Scientist: How does a small helical protein hold a surface that mixes exposed tyrosines and glycines with charged and amide side chains? It has to cover nonpolar patches without stranding polar groups. The target is D,D-heptose 1,7-bisphosphate phosphatase from Mucispirillum.

Target sequence: MNELKPVVFLDRDGTINYDAGYINDIDNFIMYPYAAQAVRMLNINGFLVVVITNQSGLARGFFTEDTLSEIHNKMVQDLKKQGAEIDGIYFCPHDPNAKVEKYKSVCSCRKPETGLIDMALKELNIDKSRMYFIGDKHSDIMAGYKSGCKTIMVKTGYGKGDLINKSHKWEVKPDKIADTLLDGVKLILKKQI

Starting binder, 63 residues: MTKLERILLFEKYADEATAIVAKLRKGGLSESERKALKKRAKELMAWFRATGHEEWLEYFKDD

Co-folded model of the target and the binder:
Amino acid sequence: MNELKPVVFLDRDGTINYDAGYINDIDNFIMYPYAAQAVRMLNINGFLVVVITNQSGLARGFFTEDTLSEIHNKMVQDLKKQGAEIDGIYFCPHDPNAKVEKYKSVCSCRKPETGLIDMALKELNIDKSRMYFIGDKHSDIMAGYKSGCKTIMVKTGYGKGDLINKSHKWEVKPDKIADTLLDGVKLILKKQI
Amino acid sequence: MTKLERILLFEKYADEATAIVAKLRKGGLSESERKALKKRAKELMAWFRATGHEEWLEYFKDD
Repeated sequence: MNELKPVVFLDRDGTINYDAGYINDIDNFIMYPYAAQAVRMLNINGFLVVVITNQSGLARGFFTEDTLSEIHNKMVQDLKKQGAEIDGIYFCPHDPNAKVEKYKSVCSCRKPETGLIDMALKELNIDKSRMYFIGDKHSDIMAGYKSGCKTIMVKTGYGKGDLINKSHKWEVKPDKIADTLLDGVKLILKKQI
Repeated sequence: MTKLERILLFEKYADEATAIVAKLRKGGLSESERKALKKRAKELMAWFRATGHEEWLEYFKDD
């Protein structure tokens, strides 16, 4: 029997790995040193861990889906070497102004829309009463909020700058703020969110 | 500069850009202080553009 599990949805860039602009090369994908520990702690505590990422570089022609697949395989393998597992990876390749025609779309999956989360909810055995979203951008917070997640904004990537300079404009704020992915995971596991 | 060094330099420059934007928004600066901050902002924008961090260019447009 498959039991329903709590989930933590994670942004990729600026949350799991250093923001390196256009990550069009496997060598530019570098995880934060604490990322595997954070994911492993969730695994051990019975959480599904699901990556939700906007990848408009596909639409802009900066890299291919083959390159993206190589990057995600590297991420999964590097995590496995440290005893951590990802239960799903969902990405949005679209941009309404795409240079690559097959990705030219106004879609429902690009964050802050919920389409990627909706796909995970259909494919995985998720307890919808115990959902969290951790990310570094307000679009992560909005996608999580709209989906019924508790939301944590991290100060890595864009998070610190956006919190200081843009958060006064936000109608919906994150439920908690953490310095890093690891600190955010600790809030969840200590039931401080 | 190695790729890792460039990535770590981005986080330093992101912090600096964040502080510059906050100071310019708050106000109360002398003319010389404002000029120096805008000069440094131009240097950071050039770096962000050259390294593919184009979204950070939007931070300076809200001045």

Colleague: The binder meets that surface with its first and third helices. All the structures and binding effects we discuss are computed, not measured.

Scientist: What does L8K do, in helix 1?

Colleague: Predicted affinity rises, and this mutant becomes the incumbent, the best design so far and the base for further swaps. Leu8 lies against the target's Tyr18, whereas lysine only grazes it. The binder's His53 also gains a hydrogen bond to the backbone of target Gly21, which may contribute.

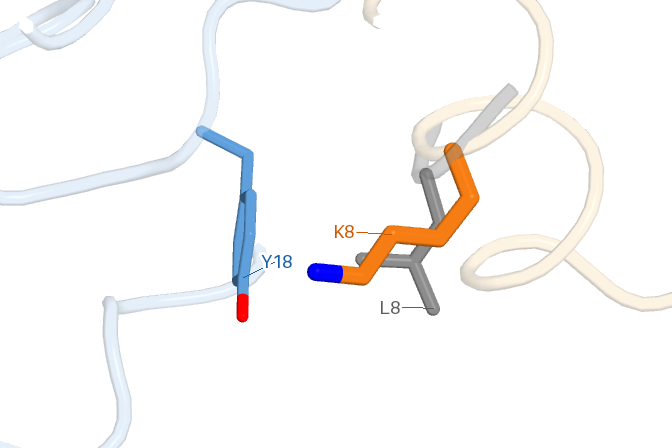
L8K beside target Tyr18, with the old side chain gray, the new one orange and the target blue. Only one of the repeated predictions is pictured each time, with dashes for its possible hydrogen bonds; the text follows the consensus of the predictions, so the two can differ.

Scientist: And L4W, E11V and E54D together?

Colleague: They are expected to reduce affinity. In helix 1, Trp4 keeps leucine's contact with target Tyr18 and adds Ile30, but Val11 loses glutamate's contact with that tyrosine. In helix 3, Asp54 preserves the salt bridge to target Arg60. The loss at position 11 is a suspect, though the swaps can't be separated.

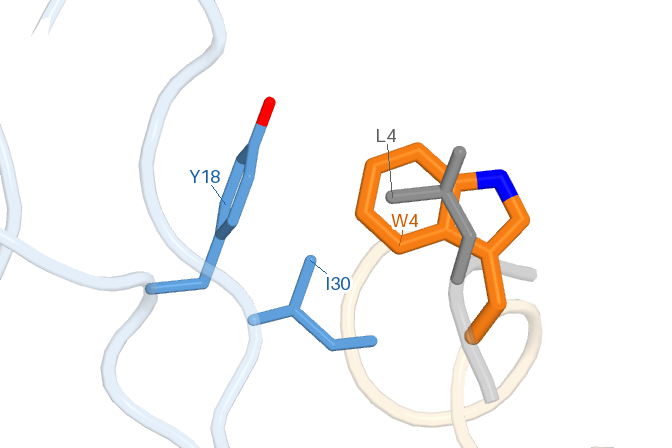
L4W with target Tyr18 and Ile30.

Scientist: What about E55L, in helix 3?

Colleague: Predicted affinity falls sharply, and the mutant has no reliable pose. Glu55 pairs with the target's Lys137 and rests against Tyr158. Leucine offers nonpolar surface but no negative charge, so the lysine probably loses an important partner.

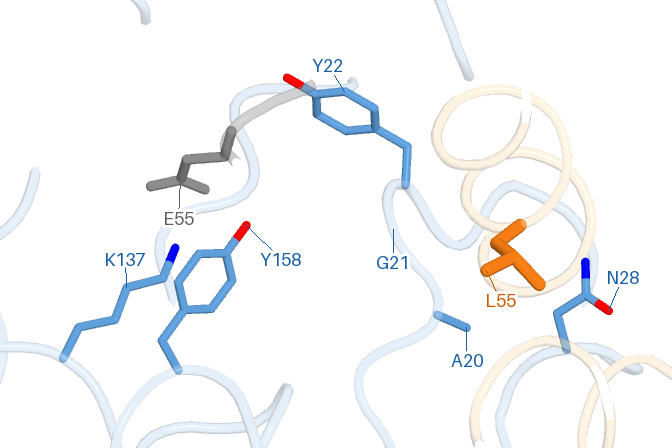
E55L, laid onto the earlier design's pose, near target Tyr22, Lys137 and Tyr158.

Scientist: Suppose we combine A22R, R25L and E54R.

Colleague: That is predicted to be very damaging, and the binder's placement becomes uncertain. Ala22 only brushes the target's Ile164 and Asn165, but Arg25 hydrogen-bonds to Asn165 and the Ile164 backbone and lies against His168. Leucine's side chain can't make those bonds, while Arg54 would put a positive charge where glutamate pairs with target Arg60. Either could matter.

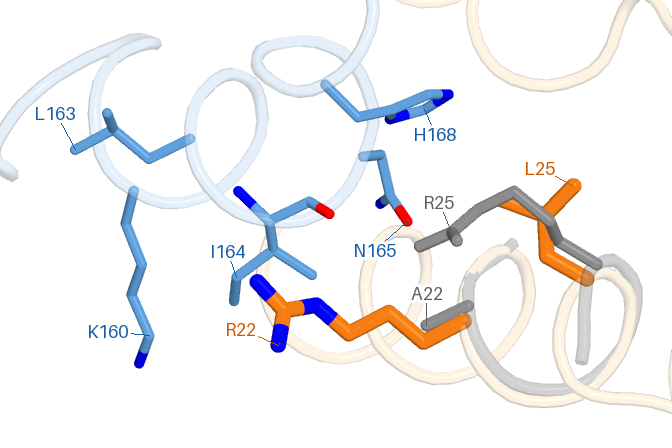
A22R and R25L, laid onto the earlier design's pose, near target Ile164, Asn165 and His168.

Scientist: How do L4E, E11S and E54Q fare?

Colleague: Predicted affinity is far lower, with no trustworthy complex to inspect. In the incumbent, Leu4 and Glu11 both touch the target's Tyr18. Making one charged and the other short could uncover the ring, and neutral Gln54 can't form a salt bridge with target Arg60. No single swap can be blamed.

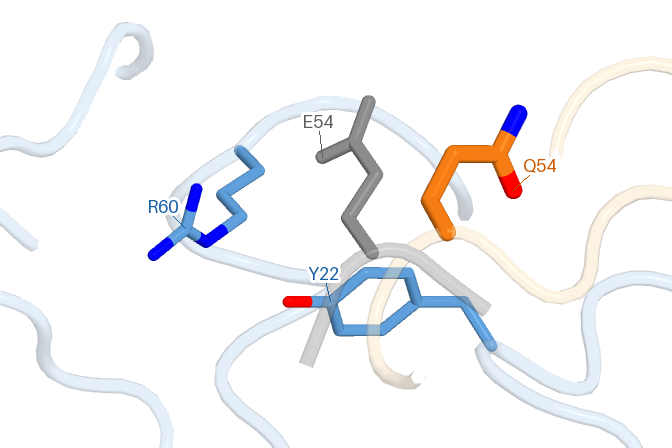
E54Q with target Tyr22 and Arg60.

Scientist: What happens with D15G, midway along helix 1?

Colleague: It is predicted to be harmful. Asp15 forms a salt bridge with target Lys160, whereas glycine makes no lasting contact and tends to loosen helices. The binder's Glu55 gains a hydrogen bond to target Tyr158, but its Arg25 loses one to Asn165. The missing charge pair is a plausible cause.

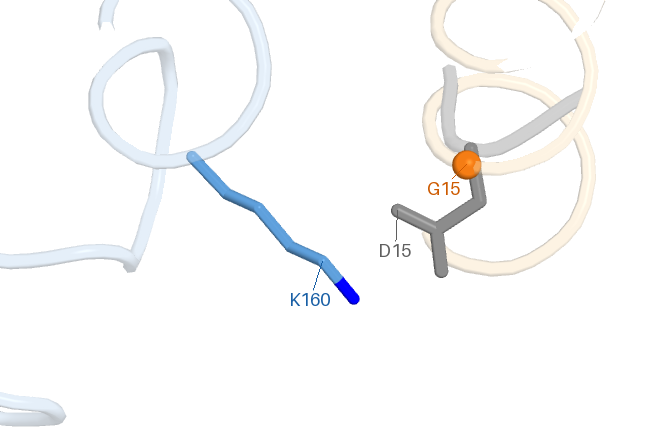
D15G opposite target Lys160.

Scientist: Take E11I, V21L and R25L, all in helix 1.

Colleague: These are expected to reduce affinity greatly, and no dependable pose emerges. In the incumbent, Glu11 touches the target's Tyr18, Val21 touches Asn165, and Arg25 hydrogen-bonds to Ile164 and Asn165. Three purely nonpolar side chains may suit this partly polar surface poorly, though their individual effects are unknown.

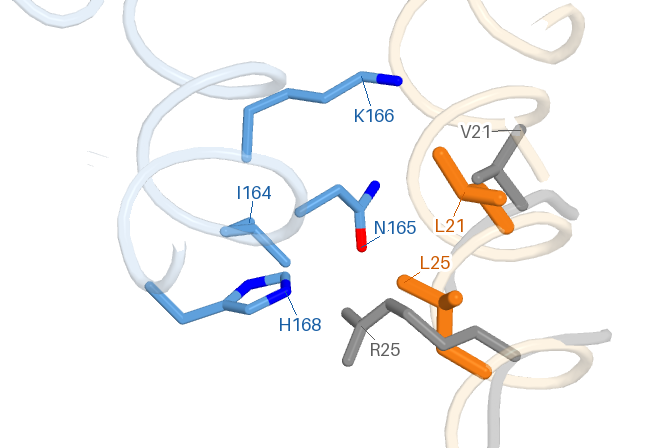
R25L and V21L near target Ile164, Asn165 and His168.

Scientist: What does I7W do?

Colleague: Predicted affinity falls steeply, and the binder can't be placed with confidence. Ile7, in helix 1, nestles among the target's Tyr18, Ala20 and Ile30. Tryptophan's large, rigid ring system is probably too much for that space.

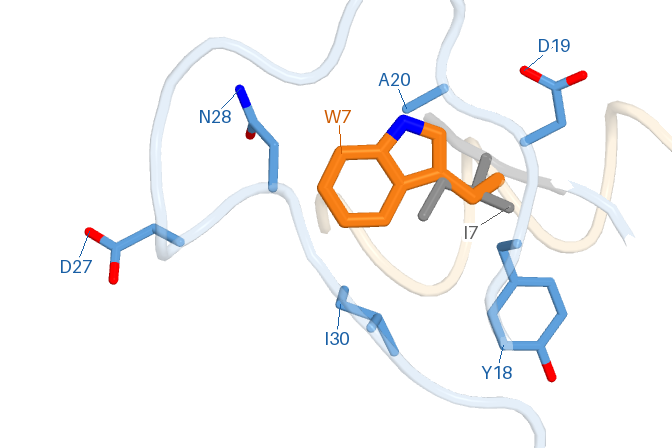
I7W among target Tyr18, Ala20 and Ile30.

Scientist: And R25K?

Colleague: Predicted affinity is lower. Lysine hydrogen-bonds to the backbone of target Asn165, but gives up arginine's bond to the Ile164 backbone and its contact with His168. It also sits near the target's Lys169, a like charge. Arginine's broad, multi-donor tip seems to offer something that charge alone doesn't.

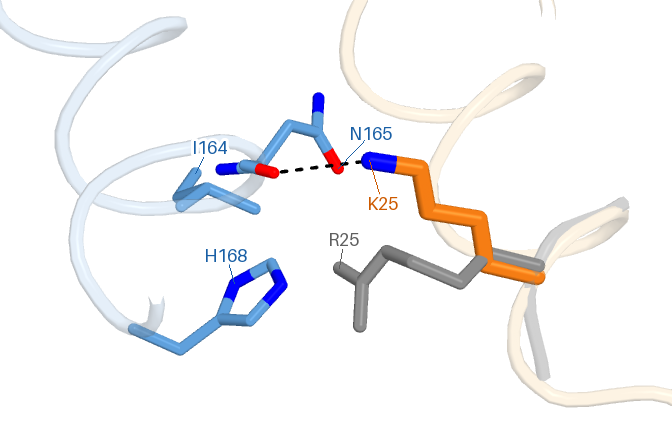
R25K with target Ile164, Asn165 and His168.

Scientist: What about I7A?

Colleague: It is expected to enhance affinity, so it joins L8K in the incumbent. Alanine still touches the target's Tyr18 and Ile30, though no longer Ala20. The binder's Phe10 now reaches target Gly157 and Tyr158, and its Glu11 hydrogen-bonds to Tyr32. Farther along, binder Thr18 and Val21 lose contacts around target Gly161 and Asn165. A smaller side chain apparently lets helix 1 settle differently, which also fits the tryptophan result.

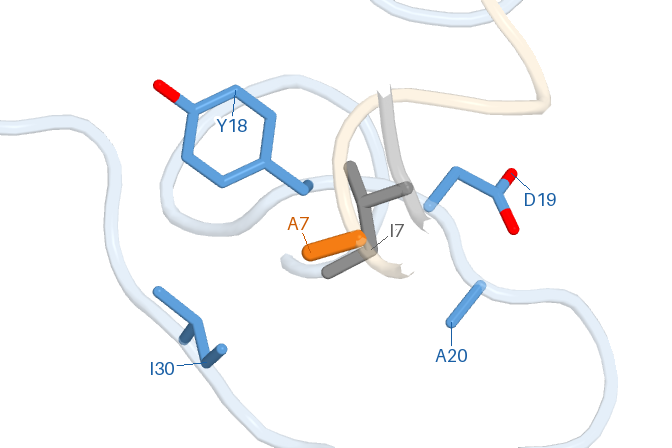
I7A with target Tyr18, Ala20 and Ile30.

Scientist: How does V21R fare on that background?

Colleague: Predicted affinity rises, and the swap is kept. Val21 now hardly reaches the target's Asn165, whereas arginine lies against it and hydrogen-bonds to it. Binder Thr18 also gains a bond to Asn165, and binder Tyr59 packs against Asp162. Length combined with a polar tip, which the earlier leucine lacks, seems to suit this exposed amide.

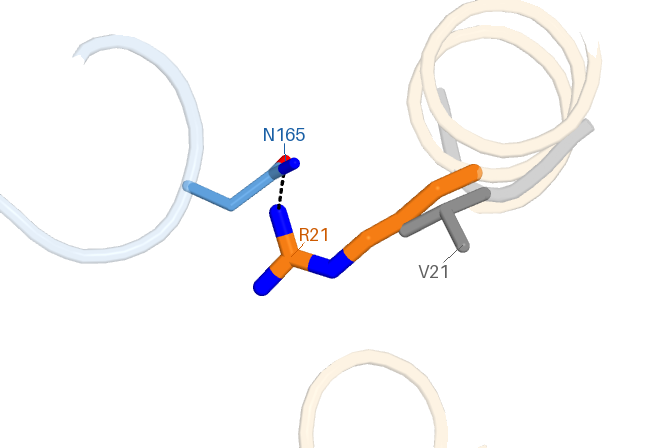
V21R beside target Asn165.

Scientist: What does E54I do alone?

Colleague: Predicted affinity is much lower. In this incumbent Glu54 just skims the target's Tyr22, and isoleucine packs against it, so the local contacts don't explain the drop. Elsewhere some contacts form, but binder Phe10 leaves target Gly157 and Tyr158, and binder Glu11 leaves Thr156. The swap may disturb how the whole binder sits.

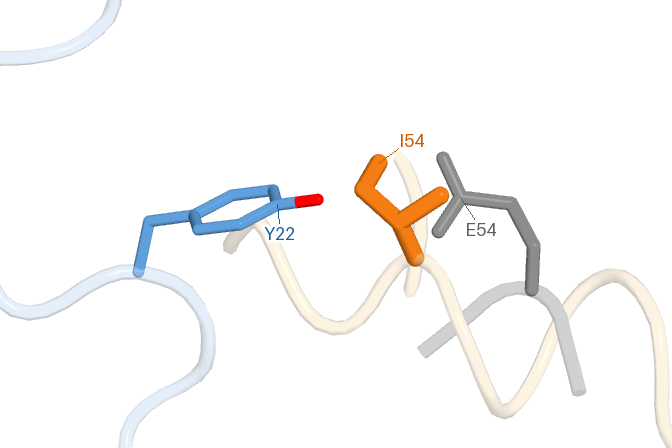
E54I beside target Tyr22.

Scientist: And E11Q?

Colleague: That is predicted to be very harmful. Glu11 hydrogen-bonds to the target's Tyr32 and the Gly157 backbone, and packs against Thr156 and Gly157. Glutamine retains only the backbone bond. Binder Thr18 and Ala22 gain contacts farther along, but Phe10 and Asp15 lose packing. Since the two side chains are nearly the same size, the carboxylate, a stronger hydrogen-bond acceptor, is probably what counts.

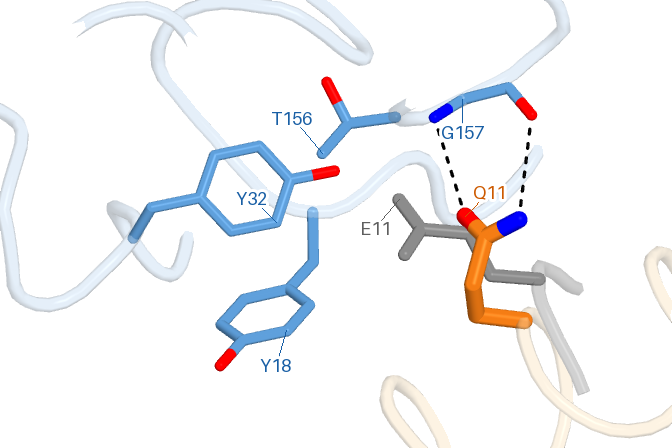
E11Q with target Tyr32, Thr156 and Gly157.

Scientist: Consider K3H, L4A and E55I together.

Colleague: Predicted affinity falls a long way. His3 still touches the target's Asp27 and adds a hydrogen bond to Asn28, but lacks lysine's salt bridge to Asp27. Ala4 gives up leucine's contact with target Tyr18 and scarcely reaches Ile30. Ile55 touches target Tyr158 but can't pair with Lys137. That echoes E55L, although all three swaps may contribute.

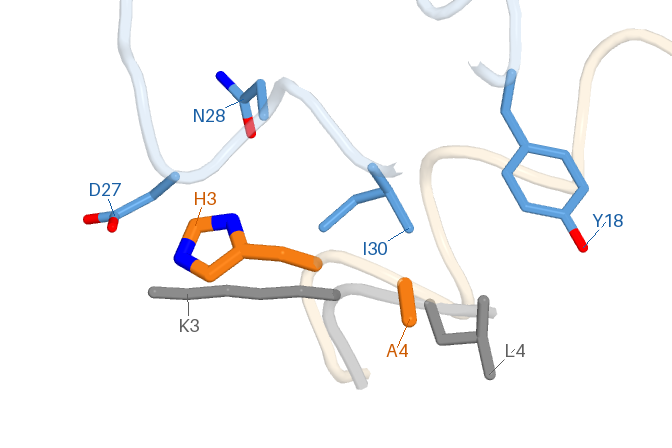
K3H and L4A with target Tyr18, Asp27, Asn28 and Ile30.

Scientist: What about T18N, M45Q and W56Y?

Colleague: The set is predicted to be advantageous and becomes the incumbent. Binder Asn18, like threonine, touches target Ile164 and hydrogen-bonds to Asn165. Tyr56, like tryptophan, rests on target Tyr158. Position 45, in helix 2, has no stable target contact either way. Binder Glu54 gains packing and a hydrogen bond with target Tyr22, while a few packing contacts elsewhere disappear. The swapped residues' own contacts don't explain the gain, and none can take the credit alone.

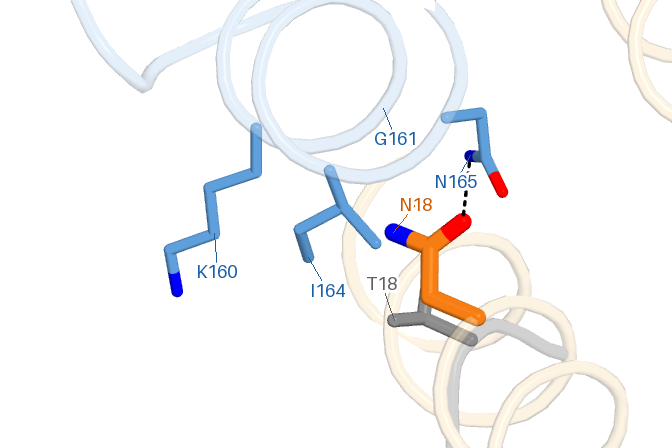
T18N with target Lys160, Gly161, Ile164 and Asn165.

Scientist: Which design comes out best overall?

Colleague: That one, carrying I7A, L8K, T18N, V21R, M45Q and W56Y. Its predicted affinity is far higher than the starting binder's, and its interface is modelled with confidence.

Final binder: MTKLERAKLFEKYADEANAIRAKLRKGGLSESERKALKKRAKELQAWFRATGHEEYLEYFKDD

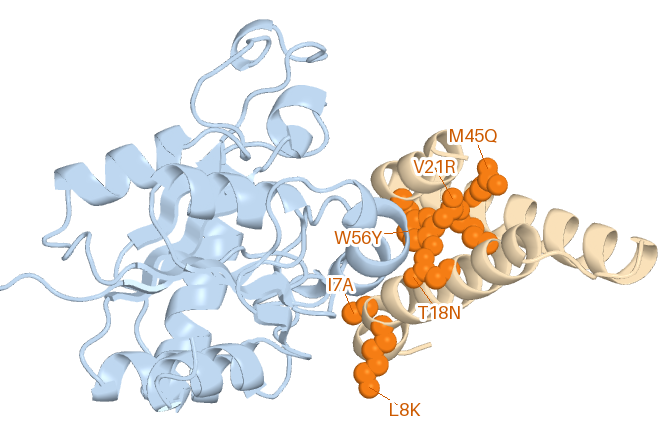
The final complex, with the target pale blue, the binder pale orange and side chains that differ from the start as orange spheres.

Scientist: So what does this target want from a binder?

Colleague: On helix 1, the predictions favor a small residue at position 7, beside the target's Tyr18, and lysine over leucine at 8. They favor glutamate at 11 for target Tyr32 and Gly157, aspartate at 15 for Lys160, and arginine at 21 for Asn165, which binder Asn18 also hydrogen-bonds. Arginine is preferred to lysine at 25, although it has no steady contact in the final model. On helix 3, they favor glutamate at 54, facing target Tyr22 and Arg60, and at 55, facing Lys137.

Other contacts complete the modelled interface without being tested singly. Binder Lys3 pairs with target Asp27, and binder Asp62 with Lys166 and Lys169. Binder Leu4 covers target Tyr18, while Phe10 and Tyr56 cover Tyr158. Binder His53 hydrogen-bonds to target Asp19 and Gly21, and binder Tyr59 to Asp162.

The predictions argue against bulk at binder position 7, glycine at 15, and uncharged replacements for the glutamates at 11, 54 and 55, even where a nonpolar side chain adds packing.